Researcher: The target is a DUF6538 domain-containing protein from Pseudomonadota: MPKYLCREGSRFLFRRRVPDLLQDRLGCREIYRSLKTTVPKVARQRAAALFLASERVFAMAEVTELTDDDIRAAARHWLAQERWQET

The starting binder is a nanobody, numbered sequentially: QVQLQESGGGLVQAGGSLRLSCAASGRTDSISAMAWFRQTPGKEREFVAAIYLDTGYTLYADSVKGRLTISRGNAKNTVSLQMNVLKPDDTAVYYCAALAEDGYKAKWYWGQGTQVTVSS

This is the structural model for those sequences.
């Protein structure tokens, strides 16, 4: 199980620390999301999608010329794209 | 790997216009955004504009808003930068960049740059 894929009871969660240098820019210390599933194969697929979305956000947050508002908008853009129904 | 090729740079008088283009090749299916950066000698590279390839949503540095416009090109994985009302301060090497997946990571891939020179 990847480090960013966690289990609480029967449910799977995505949990990933924001790099220290980026926490102020993003306004959070951790990305934490329900994967809305109890099925391990589905959880792995959804967690991988959030991992890549968070990587895109971190790469944007490294651009010093962007404002914190622009970076937080990028976070909303790519992290909110990953939406699922309960399974 | 993603490769990027810029074109359209050159010399232009202040107040003039120029259009830059950039085409991506290689593993282009993983590109989520494309962008322009610029660098003058002795200064750090600065962000100019970006566009999300899925939605066409654009971001601009404050210094260029209203004068420079990023857009998706006619060909897939191509972007352009329309540069209007150019100022000597816009003189720089302009780099195309793509934000793309490389294994577990997303990272910026960079072109070789194209020189834009704005004379007074």
């Amino acid at each position: 199980m990847p480090k960013y894929l966690c289990r609480e009871g029967s449910r799977f969660l995505f949990r990933r620390r924001v790099p220290d240098l980026l926490q102020d820019r993003l306004g959070c210390r951790e990305i934490y999301r329900s994967l809305k599933t109890t099925v391990p194969k589905v959880a792995r697929q959804r967690a991988a999608a959030l991992f890549l979305a968070s990587e895109r956000v971190f790469a944007m947050a490294e651009v010093t010329e962007l404002t914190d508002d622009d970076i937080r908008a990028a976070a909303r853009h790519w992290l909110a794209q990953e939406r699922w129904q309960e399974t | 790997q993603v490769q990027l090729q810029e074109s359209g740079g050159g010399l232009v008088q202040a107040g003039g216009s120029l259009r830059l283009s950039c085409a991506a090749s290689g593993r282009t299916d993983s590109i989520s955004a494309m962008a322009w950066f610029r660098q003058t000698p002795g200064k750090e590279r600065e962000f100019v504009a970006a566009i999300y390839l899925d939605t066409g949503y654009t971001l601009y540095a404050d210094s260029v808003k209203g004068r420079l416009t990023i857009s998706r090109g006619n060909a897939k994985n191509t972007v352009s930068l329309q540069m209007n009302v150019l100022k000597p301060d816009d003189t720089a090497v302009y780099y195309c960049a793509a934000l793309a997946e490389d294994g577990y990571k997303a990272k910026w891939y960079w072109g070789q740059g194209t020189q834009v020179t704005v004379s007074s």

How does it sit?

Modeller: Against a mostly helical surface. Its CDR1 and CDR2 meet target A74, H77 and W78, CDR3 covers target E55, R56, A59 and M60, and framework F37 and F47 rest on the target's V63–L66 loop. All structures and binding outcomes here are computed, not measured.

Researcher: Binder Y52, in CDR2, lies against target A74, H77 and W78. Does Y52→L bind more tightly?

Modeller: Yes, tighter binding is predicted, and this design becomes the parent. Leucine keeps those partners, and binder Y57 gains target A73 and H77, though binder D54 loses its hydrogen bonds and L99 leaves target M60. A smaller hydrophobic side chain may let CDR2 settle better.

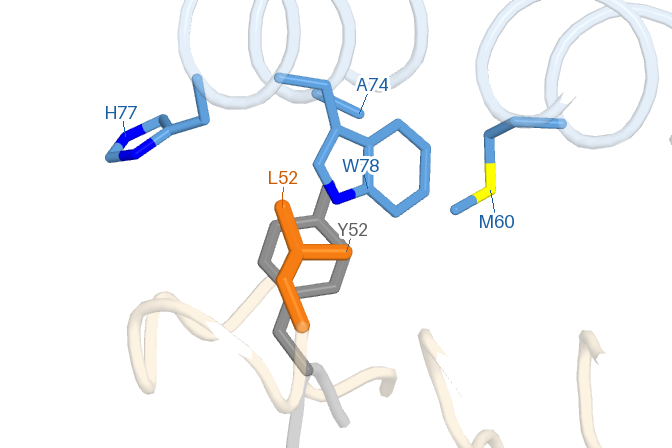
Y52→L near target M60, A74, H77 and W78, with the old side chain gray, the new orange and target residues blue. Throughout, dashed lines are the polar contacts of just the one model drawn; the text follows the consensus of the predictions, so the two can differ.

Researcher: Binder S32, in CDR1, touches target R56, Y57 touches A73 and H77, and CDR3's K105 grazes E55. Is S32→R/Y57→I/K105→R a poorer binder?

Modeller: Yes, far poorer in prediction, with no reliable placement. Arginine beside target R56 could be repelled, but no mutation is isolated.

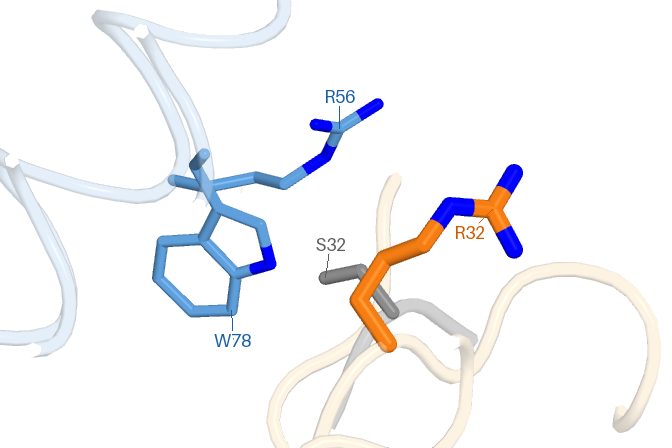
S32→R with target R56 and W78.

Researcher: Would K105→N, at that glancing contact with target E55, destabilise the complex?

Modeller: Yes, severe destabilisation is predicted. Asparagine still grazes E55, while binder Y104 loses target F51. CDR3 may shift, but the contacts hardly explain so large a drop.

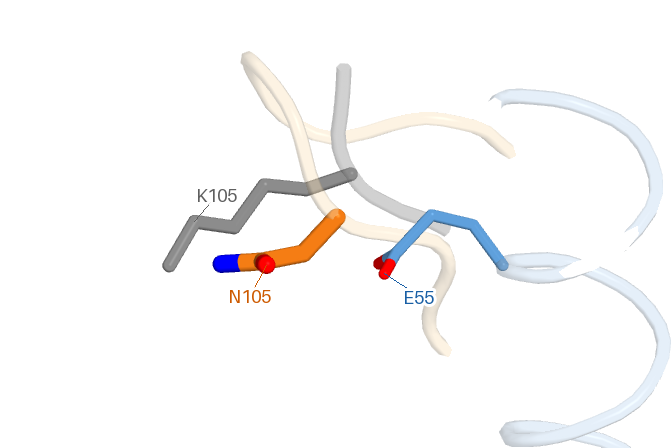
K105→N beside target E55.

Researcher: Binder S32 touches target R56, E101 forms a salt bridge with it, and Y104 rests on target F51. What does S32→I/E101→D/Y104→D do to affinity?

Modeller: It sharply reduces predicted affinity. No dependable pose emerges, so the cause is unresolved.

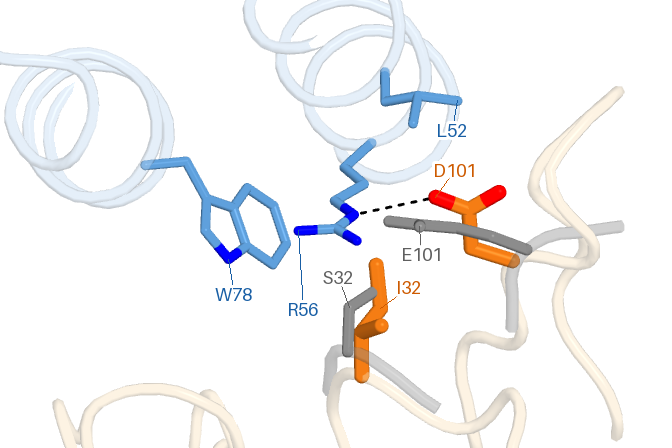
S32→I and E101→D with target L52, R56 and W78.

Researcher: Binder G103, in CDR3, brushes target L52. Is G103→F a stronger binder?

Modeller: No, it is predicted to be about equivalent. The ring finds no lasting partner, suggesting that it points away from the interface.

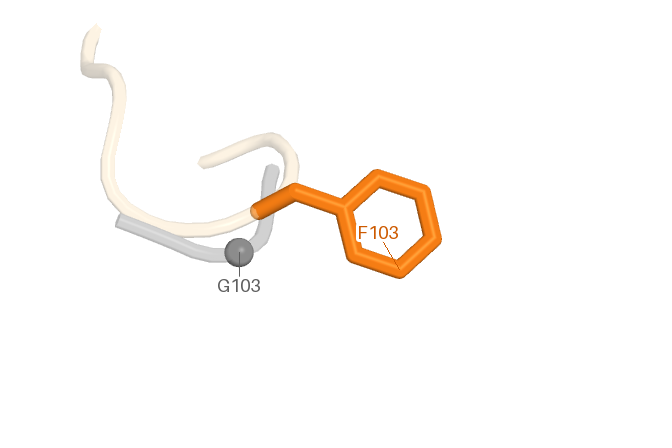
G103→F, with no target residue near enough to draw.

Researcher: Binder L99, in CDR3, nestles against target R56, A59 and W78. Does L99→T bind more tightly?

Modeller: No, modelled binding is far weaker. The binder sits differently, with threonine hydrogen-bonding to target E55. A short polar side chain probably cannot replace leucine's greasy bridge between the helices.

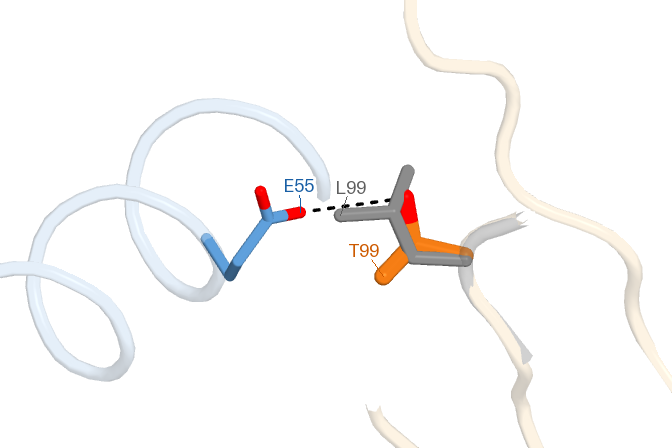
L99→T and target E55, with the old binder overlaid on the new pose.

Researcher: Binder E101 pairs with target R56, D102 has no steady partner, and G103 brushes target L52. Is E101→D/D102→E/G103→Y a poorer binder?

Modeller: No, it is a better predicted binder, and all three mutations enter the parent. D101 keeps the salt bridge, E102 and Y103 make no lasting contact, and binder L99 regains target M60. CDR3 may seat better, though no single mutation can take the credit.

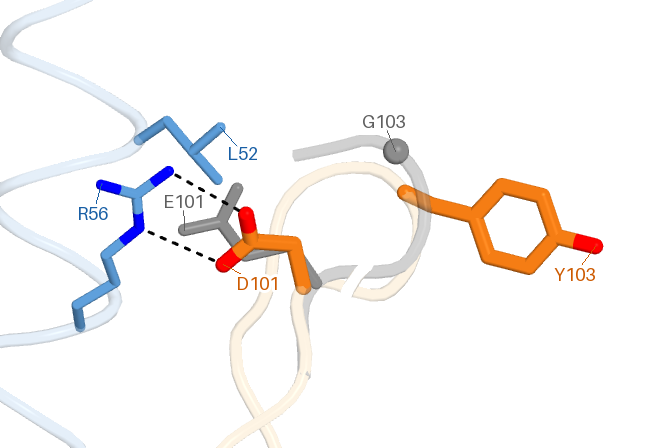
E101→D and G103→Y with target L52 and R56.

Researcher: Binder D101 pairs with target R56, Y104 touches F51, and A106 touches E55 and R56. Would D101→E/Y104→S/A106→L destabilise the complex?

Modeller: Yes, the model shows a large destabilisation. The salt bridge and F51 contact vanish. L106 additionally reaches target A59, but binder L99 loses target R56, M60 and W78. The added bulk may prop CDR3 away, although the mutations are not separated.

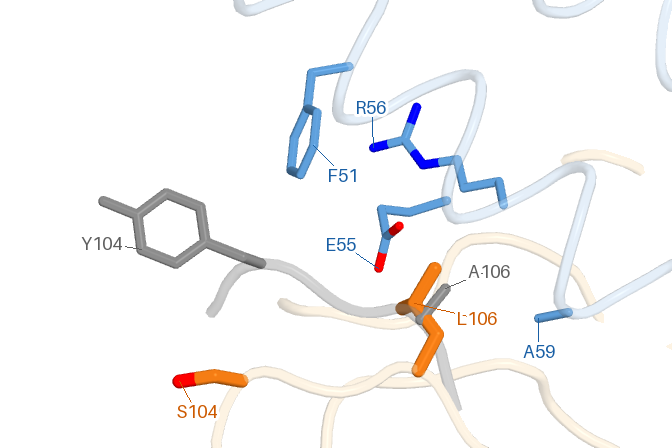
A106→L and Y104→S with target F51, E55, R56 and A59.

Researcher: Binder L52 touches target A74, H77 and W78. What does L52→T do to affinity?

Modeller: It lowers predicted affinity. Threonine keeps only W78, and binder L99 loses target A59. Tyrosine may be too bulky here and threonine too short and polar.

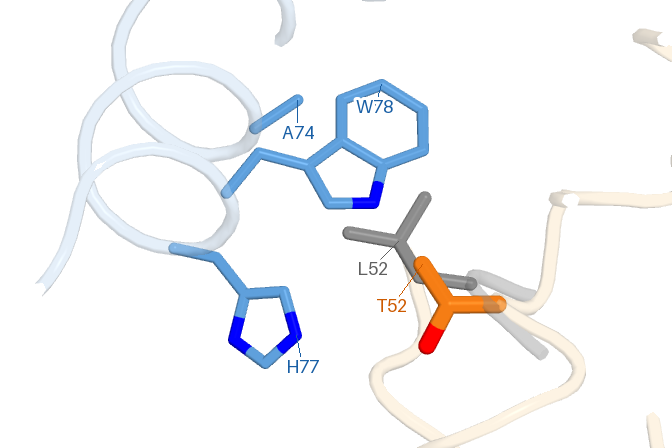
L52→T with target A74, H77 and W78.

Researcher: Binder S32 touches target R56 and W78, while T55 and Y57 touch H77. Is S32→G/T55→D/Y57→R a stronger binder?

Modeller: No, it is predicted to be much weaker. Binder D54 and D55 hydrogen-bond to target H77, but G32 and R57 only skim the surface. Binder F37 and W108 lose target V63, and W108 loses its hydrogen bond to target A59. The new bonds apparently cannot repay that loss.

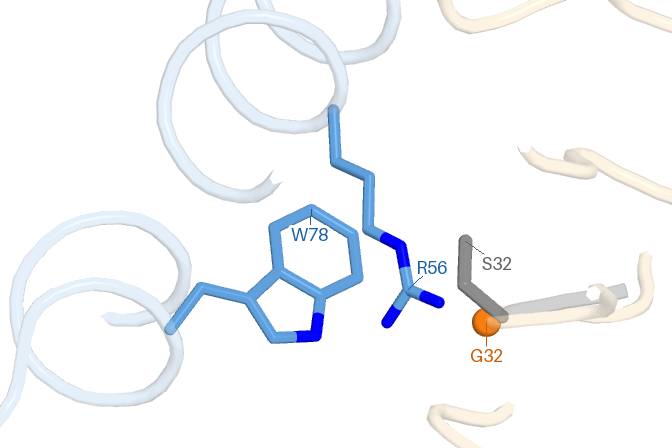
S32→G with target R56 and W78.

Researcher: Binder D101 forms the salt bridge to target R56. Does D101→R bind more tightly?

Modeller: No, computed binding is far weaker. Arginine lies against target L52 instead, while binder L52 loses target H77 and binder L99 loses M60. Replacing attraction with like charges is the likely cause.

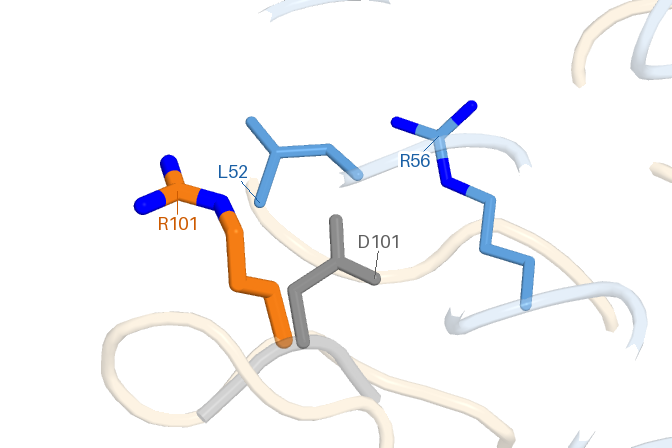
D101→R with target L52 and R56.

Researcher: Binder T55 touches target H77, Y104 touches F51, and K105 grazes E55. Is T55→S/Y104→D/K105→E a poorer binder?

Modeller: Yes, poorer in prediction. All three new residues make only glancing contact, and binder L99 loses target M60. Two added acids near target E55 could be repelled.

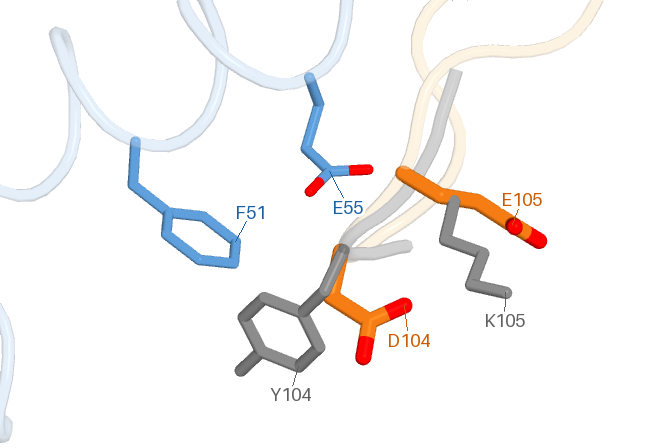
Y104→D and K105→E with target F51 and E55.

Researcher: Binder K105 only skims target E55. Would K105→T destabilise the complex?

Modeller: No, predicted stability stays about the same, and the parent stands. Threonine hydrogen-bonds to E55, perhaps making up for the lost charge as asparagine does not.

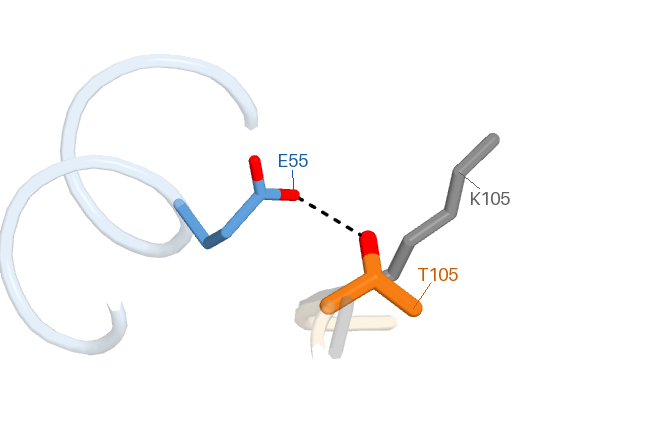
K105→T beside target E55.

Researcher: Binder Y57 touches target H77, binder L59 grazes M60, D70 and A73, and Y104 touches F51. What does Y57→L/L59→M/Y104→D do to affinity?

Modeller: It leaves predicted affinity about unchanged. L57 merely brushes target A73, M59 fits against target M60, L66 and D70, and D104 still meets F51. Gains and losses may cancel.

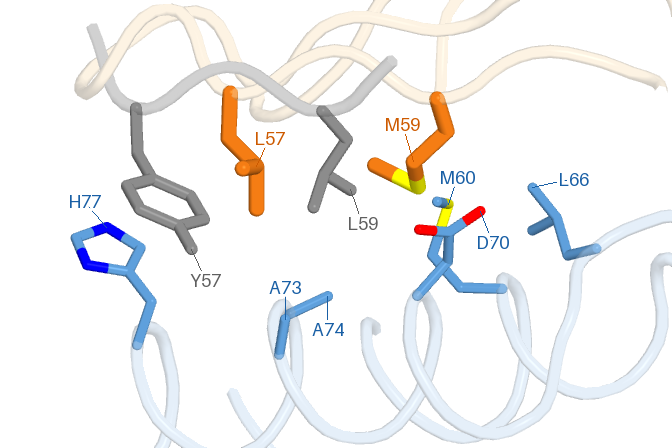
L59→M and Y57→L with target M60, L66, D70, A73, A74 and H77.

Researcher: Binder S32 touches target R56 and W78, D101 pairs with R56, and Y104 touches F51. Is S32→V/D101→S/Y104→D a stronger binder?

Modeller: No, it is modelled as weaker. V32 and D104 keep their partners, but S101 offers R56 only a hydrogen bond. Binder D54 and T55 gain target W78 and Q81 respectively, while binder L52 loses H77 and A106 loses R56. The missing salt bridge plausibly contributes.

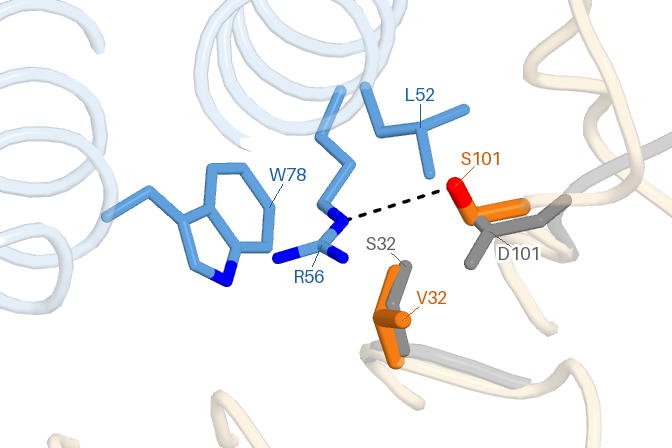
S32→V and D101→S with target L52, R56 and W78.

Researcher: Binder S32 touches target R56 and W78, T55 touches H77, and L59 grazes M60, D70 and A73. Does S32→R/T55→S/L59→E bind more tightly?

Modeller: No, predicted binding is far weaker, without a trustworthy pose. Arginine near target R56 and glutamate near target D70 could both meet repulsion.

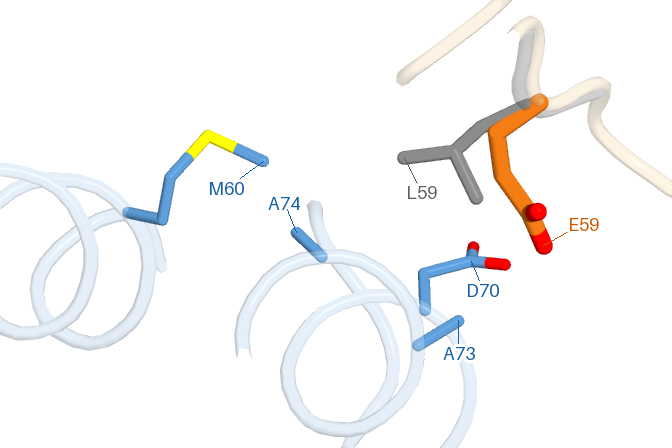
L59→E overlaid on the earlier design's pose, with target M60, D70, A73 and A74.

Researcher: Which design is best overall?

Modeller: Y52→L/E101→D/D102→E/G103→Y, with a confidently modelled interface and far better predicted binding than the start: QVQLQESGGGLVQAGGSLRLSCAASGRTDSISAMAWFRQTPGKEREFVAAILLDTGYTLYADSVKGRLTISRGNAKNTVSLQMNVLKPDDTAVYYCAALADEYYKAKWYWGQGTQVTVSS

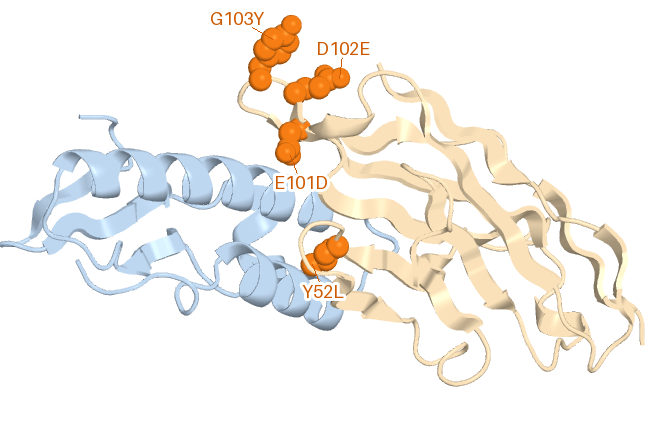
The final complex, with the target pale blue, the binder pale orange and the changed side chains as orange spheres.

Researcher: What does this target want from a binder?

Modeller: The predictions favor leucine at binder 52 against target A74, H77 and W78, leucine at 99 against R56, A59, M60 and W78, and an acid at 101 pairing with R56, aspartate in the best design. That design keeps small residues at binder 32 and 106. Its aromatic F37, F47 and W108 cover the target loop, W108 hydrogen-bonds to target A59's backbone, and R45 pairs with target E65. Binder 103 tolerates a ring, and 105 accepts lysine or threonine.

The predictions disfavor threonine at binder 52 or 99, arginine at 101 and asparagine at 105. Bulk at 32 or 106 is suspect, though seen only in combinations. New hydrogen bonds appear to be a poor trade for the existing hydrophobic packing.